# Editing a nanobody against a bacterial cytoplasmic protein

The target, a bacterial cytoplasmic protein: MPVGLLTLELHIPDAQSLKDKRQVLRSLKDRLRRDFNVAVAELEHHDTWQRSVVGVVTISNEEKHVNEVLQKVLGEADRILGSFLINQAVEII

The starting nanobody, numbered sequentially along its chain: QLQLVESGGGLVQAGGSMRLSCAASRNIADLNVGWHRQAPGKQRELVAKIYQDETYYADSVKGRFTISRDNTKNTVYLQMNSLKVEDTAVYYCAATEGLSFKTYWGQGTQVTVSS

Predicted complex (target, then binder):
């Protein structure tokens, strides 16, 4: 049962409140859900609102398809987030 | 609109140094500016970024690369020392404006490190 997890680590020094962080996260989550067959959620909070970890999951009957979807998601996230995206990892479970 | 133009890339021997420049068409003092790289067949990755006086470096370049900027010239620099063959990539400058996800990308400059 191939399940893929893409983890996106964000650093948003521009954020001055939880509202600012939620705005960024909502926009990202909405774009990814709209354009890809994925579930998206915030996984971790740092002590400041300038950091976040976002998880993206998908499932398929083929590991190749899971990897293809997550690589496309990562490419889009890289393009729109720019330097806000400080780390990423893909894991097949 | 913001235009970013990278320069300073080229061929360098392993162990050598090189400085990249990212010239912006307007003031970028309040933007999140980063250097990214993409090696053939790999995903583009953040190398370093600067926001005001705060910097961040990928683990693979810590202690070897230094990001800096000159706001009077609207330019961000990447000083690359102790270069390795695995640093070979196209290096892109990116600037993100505010919380609206307006990210501007340069066209990239090739860095090739030969053994």
């Amino acid at each position: 049962m191939p399940v893929g997890l893409l983890t996106l680590e964000l650093h948003i020094p521009d954020a001055q409140s939880l509202k600012d962080k939620r705005q960024v996260l909502r926009s990202l989550k909405d774009r990814l859900r709209r354009d890809f067959n994925v579930a998206v959620a915030e996984l971790e909070h740092h002590d400041t609102w300038q950091r976040s970890v976002v998880g993206v999951v998908t499932i398929s009957n083929e590991e190749k398809h899971v990897n293809e979807v997550l690589q496309k998601v990562l490419g889009e996230a890289d393009r729109i987030l720019g330097s806000f995206l400080i780390n990423q990892a893909v894991e097949i479970i | 609109q913001l235009q970013l133009v990278e320069s300073g890339g080229g061929l360098v021997q392993a162990g050598g140094s090189m400085r990249l420049s990212c010239a912006a068409s307007r003031n970028i003092a309040d933007l999140n500016v980063g250097w990214h790289r993409q090696a053939p067949g790999k995903q583009r990755e953040l190398v370093a970024k600067i926001y005001q006086d705060e910097t961040y470096y990928a683990d693979s370049v810590k202690g070897r690369f230094t990001i800096s900027r000159d706001n009077t010239k609207n330019t961000v620099y990447l000083q690359m020392n102790s270069l390795k063959v695995e640093d070979t990539a196209v290096y892109y400058c990116a600037a993100t404006e505010g919380l609206s996800f307006k990210t501007y990308w340069g066209q990239g400059t090739q860095v090739t490190v030969s053994s």

Every structure and outcome here is a computed prediction, and no binding was measured.

## Round 1: N32R and Y51K

What do two positive charges, N32R and Y51K, do? The design ranks far worse. Binder Asn32 in CDR1 and Tyr51 in CDR2 originally both meet target Pro13 and Asp14. The variant has no reliable pose, despite that nearby acid, so the starting design remains the parent sequence.

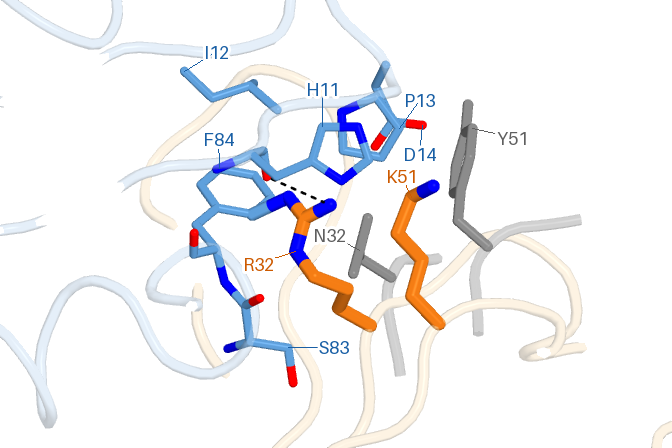
N32R and Y51K near target Pro13 and Asp14, with old side chains gray, new ones orange and target residues blue. Throughout, dashed lines are the polar contacts of just the one model drawn; the text follows the consensus of the predictions, so the two can differ.

## Round 2: N32F and T96Y

How do the aromatic edits N32F and T96Y fare? They come out far behind in the prediction. Binder Asn32 and Thr96 both lean on target Phe84. Two rings may crowd this spot, but their placement is uncertain.

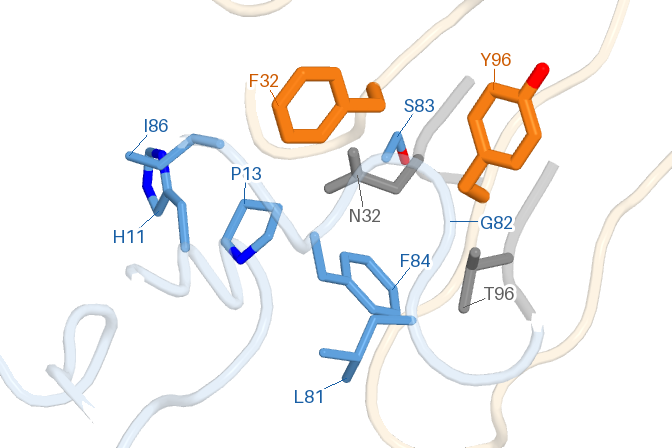
N32F and T96Y near target Pro13 and Phe84.

## Round 3: G34Y and K49E

What about G34Y with K49E? The pair scores far below the parent sequence, with no dependable pose. Binder Gly34 only grazes target Ser83, while Lys49 hydrogen-bonds to target His11 and the Ser83 backbone. Tyrosine may not fit, and glutamate cannot replace lysine as a donor.

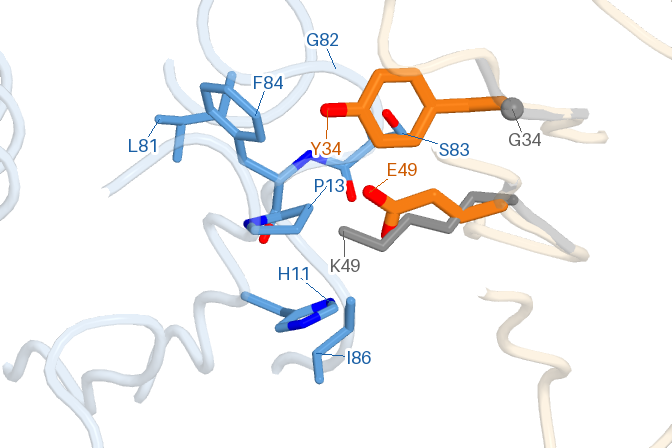
G34Y and K49E laid onto the earlier pose, near target His11 and Ser83.

## Round 4: N32Q

Does one extra methylene, N32Q, matter? The design ranks better and becomes the parent sequence. Binder Asn32 touches target Pro13 and Phe84 and hydrogen-bonds to Asp14, whereas Gln32 rests against Ser83 and Phe84. The longer amide may suit that target loop, although contacts also shift in CDR2.

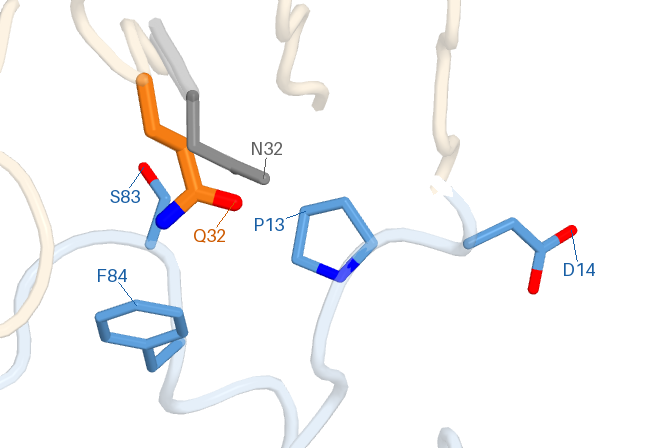
N32Q among target Pro13, Asp14, Ser83 and Phe84.

## Round 5: K49S and Y56N

What follows from shortening two CDR2 residues with K49S and Y56N? The variant falls far behind and cannot be placed with confidence. Serine probably cannot reach target His11 and Ser83 as Lys49 does, and asparagine offers less surface than Tyr56 to target Ile86.

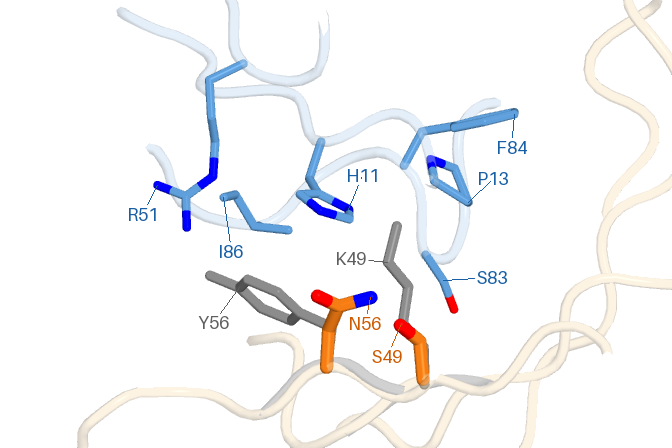
K49S and Y56N laid onto the earlier pose, near target His11, Ser83 and Ile86.

## Round 6: L99P

How does CDR3 take a proline, L99P? It scores below the parent sequence. Binder Leu99 touches target Asp20, Gln23 and Val24, and proline keeps only the first two. Losing the hydrophobic contact with Val24 may matter in this background.

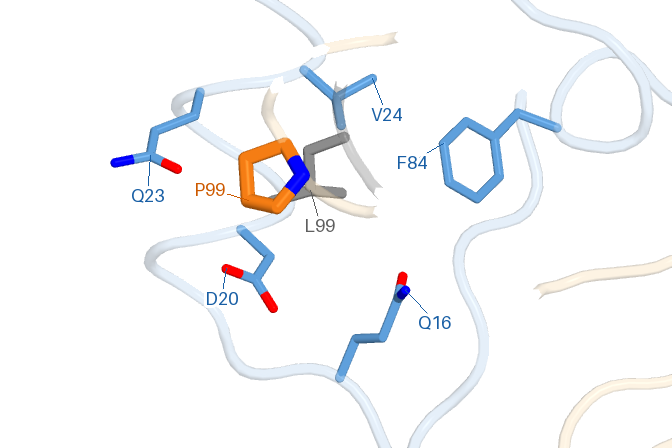
L99P beside target Asp20, Gln23 and Val24.

## Round 7: F101Y

What does the added hydroxyl of F101Y do? The design ranks far worse. Binder Phe101, in CDR3, sits among target Val24, Ser27, Leu28, Ile80 and Leu81, while tyrosine meets only Gln23 and Val24. This largely hydrophobic pocket seems to exclude the polar tip.

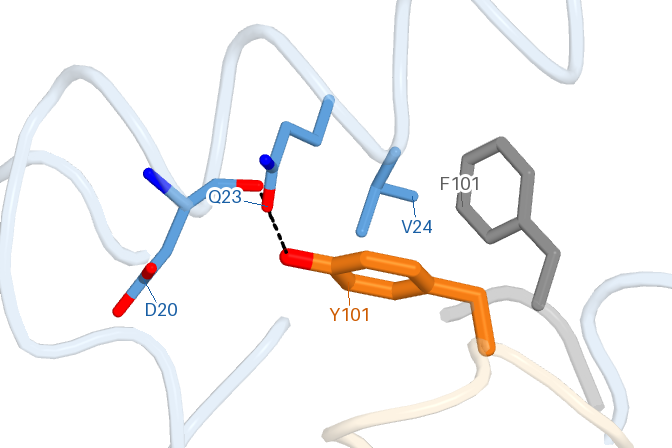
F101Y near target Gln23 and Val24, with the old binder laid onto the new pose.

## Round 8: Q32N and E54Y

What if Q32N restores asparagine while E54Y adds a ring to CDR2? The result lands far behind, with no trustworthy pose. Binder Glu54 hydrogen-bonds to the backbone of target Asp14 and Ala15, despite Asp14's like charge. Losing those bonds may compound the cost of undoing N32Q.

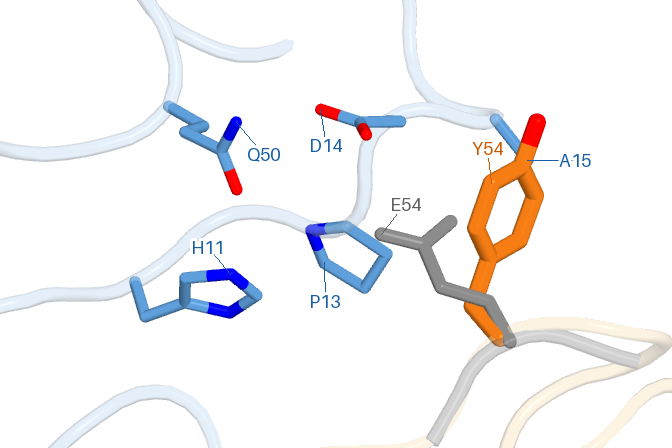
E54Y laid onto the earlier pose, near target Pro13, Asp14 and Ala15.

## Round 9: T103S

Does removing a methyl from CDR3 with T103S change anything? The variant ranks worse. Threonine and serine both hydrogen-bond to the backbone of target Ile80, so the local contacts do not explain the drop.

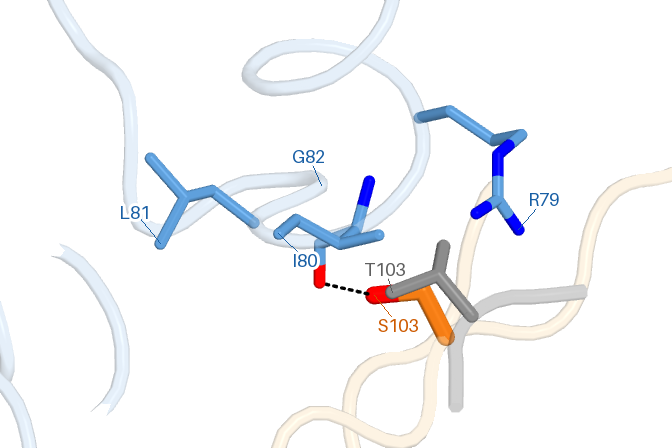
T103S beside target Ile80 and Gly82.

## Round 10: Y56I and T103K

Where do Y56I and T103K leave the design? It scores far below the parent sequence, and its position on the target is unresolved. The edits remove the ring lying against target His11 and Ile86 and the small polar residue bonded to target Ile80. Either loss could be responsible.

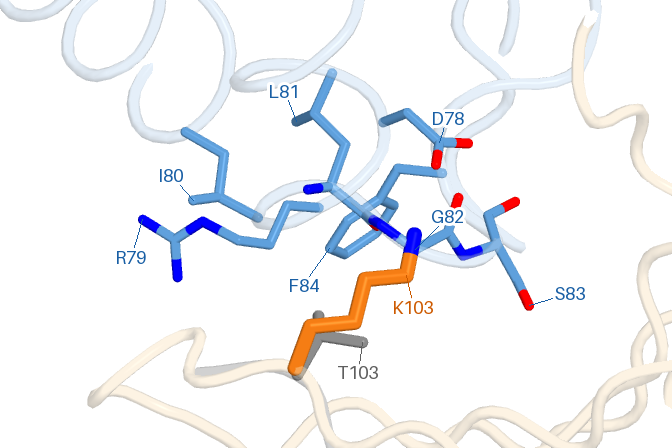
T103K laid onto the earlier pose, near target Arg79, Ile80 and Leu81.

## Round 11: F101L and T103S

What happens when F101L accompanies T103S? The pair comes out ahead in the prediction, and both edits join the parent sequence. Binder Leu101 keeps target Val24, Ser27, Leu28 and Leu81, trading Ile80 for Phe84. Binder Ser103 now bonds to the backbone of target Gly82 as well as Ile80. Since T103S alone ranks worse, leucine appears to make the difference, perhaps by letting CDR3 settle differently while keeping the pocket hydrophobic.

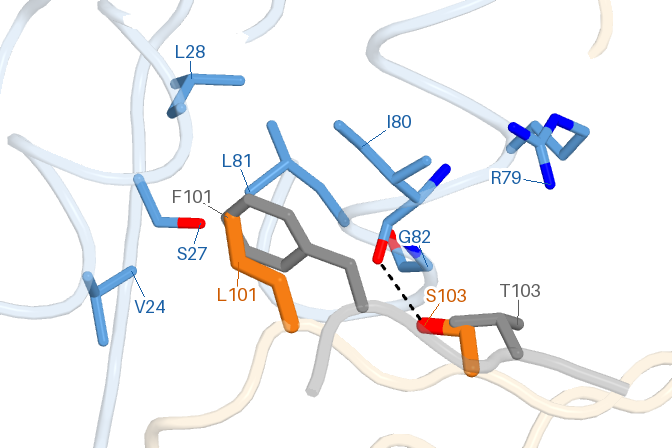
F101L and T103S near target Val24, Leu28, Ile80 and Gly82.

## Round 12: L101Q

How does the similarly sized side chain of L101Q compare? It ranks far worse, and no convincing complex emerges. Binder Leu101 lies against target Val24, Leu28, Leu81 and Phe84, where an amide would probably shed water without finding enough hydrogen-bond partners.

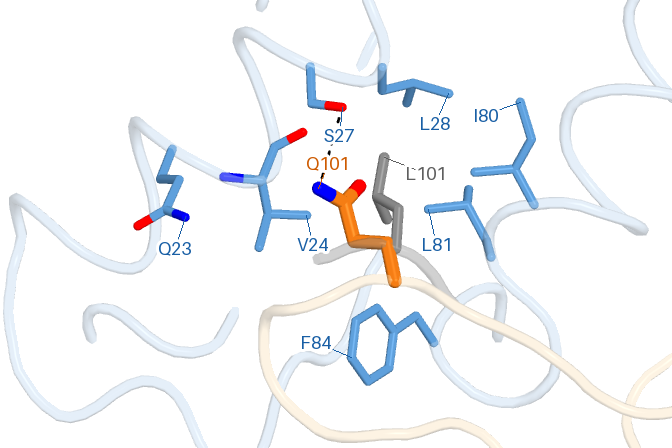
L101Q near target Val24, Leu28, Leu81 and Phe84.

## Round 13: T96L and G98Y

What comes of enlarging CDR3 with T96L and G98Y? The design finishes far behind. Binder Thr96 rests on target Phe84, and Gly98 just brushes Asp14 and Phe84. The new pose is uncertain, but crowding or the loss of glycine's flexibility could disturb the loop.

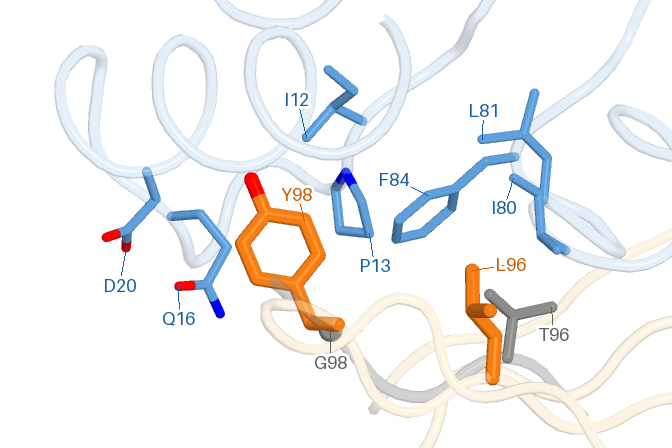
T96L and G98Y near target Pro13, Asp20 and Phe84.

## Round 14: Q52K and L99P

How does L99P fare alongside Q52K in CDR2? Together they score above the parent sequence, and both are kept. Binder Pro99 touches target Asp20 and Gln23, where leucine touches Asp20 and Val24. Neither Gln52 nor Lys52 holds a lasting target contact. Elsewhere, binder Glu54 and Ser103 gain packing against target Pro13 and Ile80, respectively. The contrast with round 6 could reflect Lys52 or the since-edited CDR3.

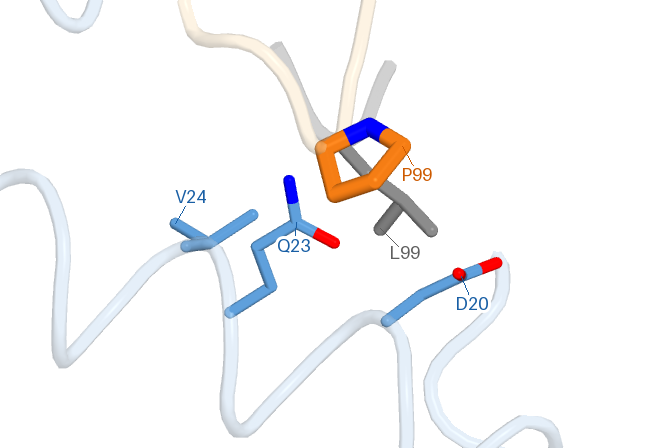
L99P near target Asp20, Gln23 and Val24.

## Round 15: G34H

What does adding a side chain in CDR1 with G34H do? The variant ranks far worse and lacks a reliable pose. The backbone of binder Gly34 hydrogen-bonds to target Ser83, a close approach that probably leaves no room for a ring.

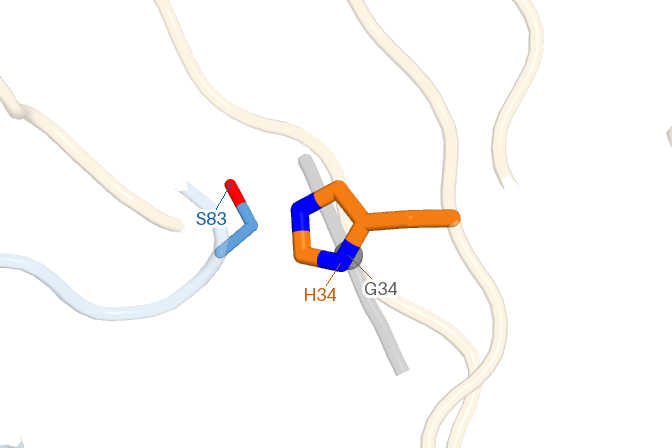
G34H beside target Ser83.

## Round 16: Y51D

And if Y51D swaps a ring for an acid? It comes out far behind. Binder Tyr51 lies on target Pro13. Aspartate keeps that contact and bonds to the backbone of target Asp14, but sits near its negative charge. Repulsion may outweigh the new bond, and binder Gly34 and His36 also lose their hydrogen bonds to target Ser83.

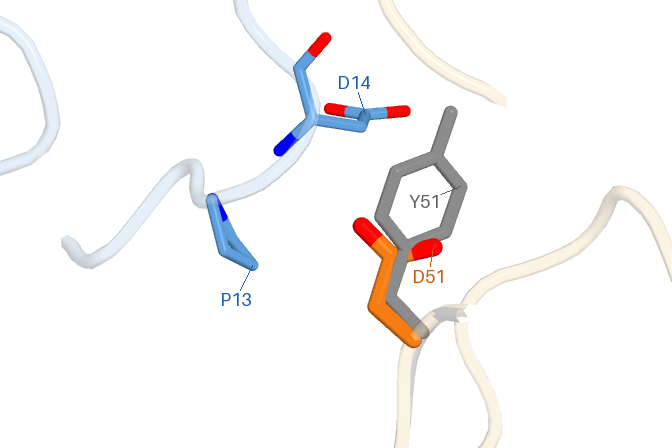
Y51D beside target Pro13 and Asp14.

## Round 17: Y56I

What does Y56I do alone? It scores far below the parent sequence. Binder Tyr56 covers target Ile86, whereas isoleucine touches target His11 instead. Hydrophobicity alone seems insufficient here without the ring's reach and flat face.

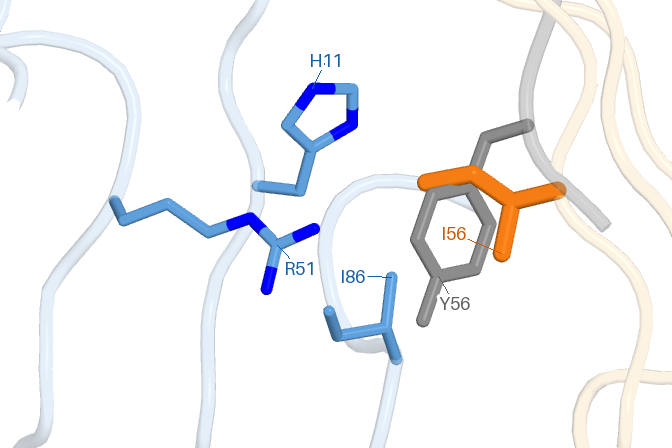
Y56I near target His11, Arg51 and Ile86.

## What this target wants from a binder

The best design comes from round 14. It carries N32Q, Q52K, L99P, F101L and T103S, ranks far better than the start and has a confidently predicted interface.

Its sequence: QLQLVESGGGLVQAGGSMRLSCAASRNIADLQVGWHRQAPGKQRELVAKIYKDETYYADSVKGRFTISRDNTKNTVYLQMNSLKVEDTAVYYCAATEGPSLKSYWGQGTQVTVSS

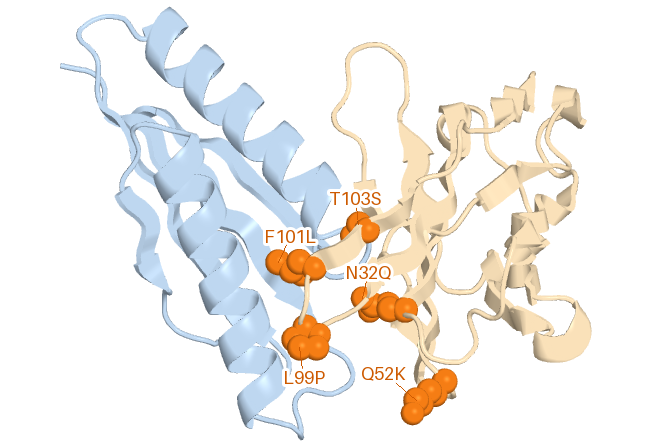
The whole final complex, with the target pale blue, the binder pale orange and side chains that differ from the start as orange spheres.

The predictions favor a nonpolar side chain at binder position 101, in the pocket around target Val24, Leu28 and Leu81, with leucine ranking best when paired with Ser103. Position 103 seems to need a small hydroxyl residue for the backbone of target Ile80. Around target Ser83 and Phe84, the favored binder residues are Gln32, Gly34 and Thr96.

In CDR2, the predictions favor Lys49 as a donor to target His11 and Ser83, and tyrosines at 51 and 56 against target Pro13 and Ile86. Binder Pro99 ranks well only in the later background with Lys52. The framework contributes too, though no round tests it: binder Arg44 forms a salt bridge with target Asp78, and binder Trp105 lies against target Arg79 and Gly82.

The predictions disfavor polar groups at binder position 101, rings at 34, an acid at 51 and isoleucine at 56. Paired edits that add bulk near target Phe84 also rank poorly, though the blame there cannot be placed on a single edit.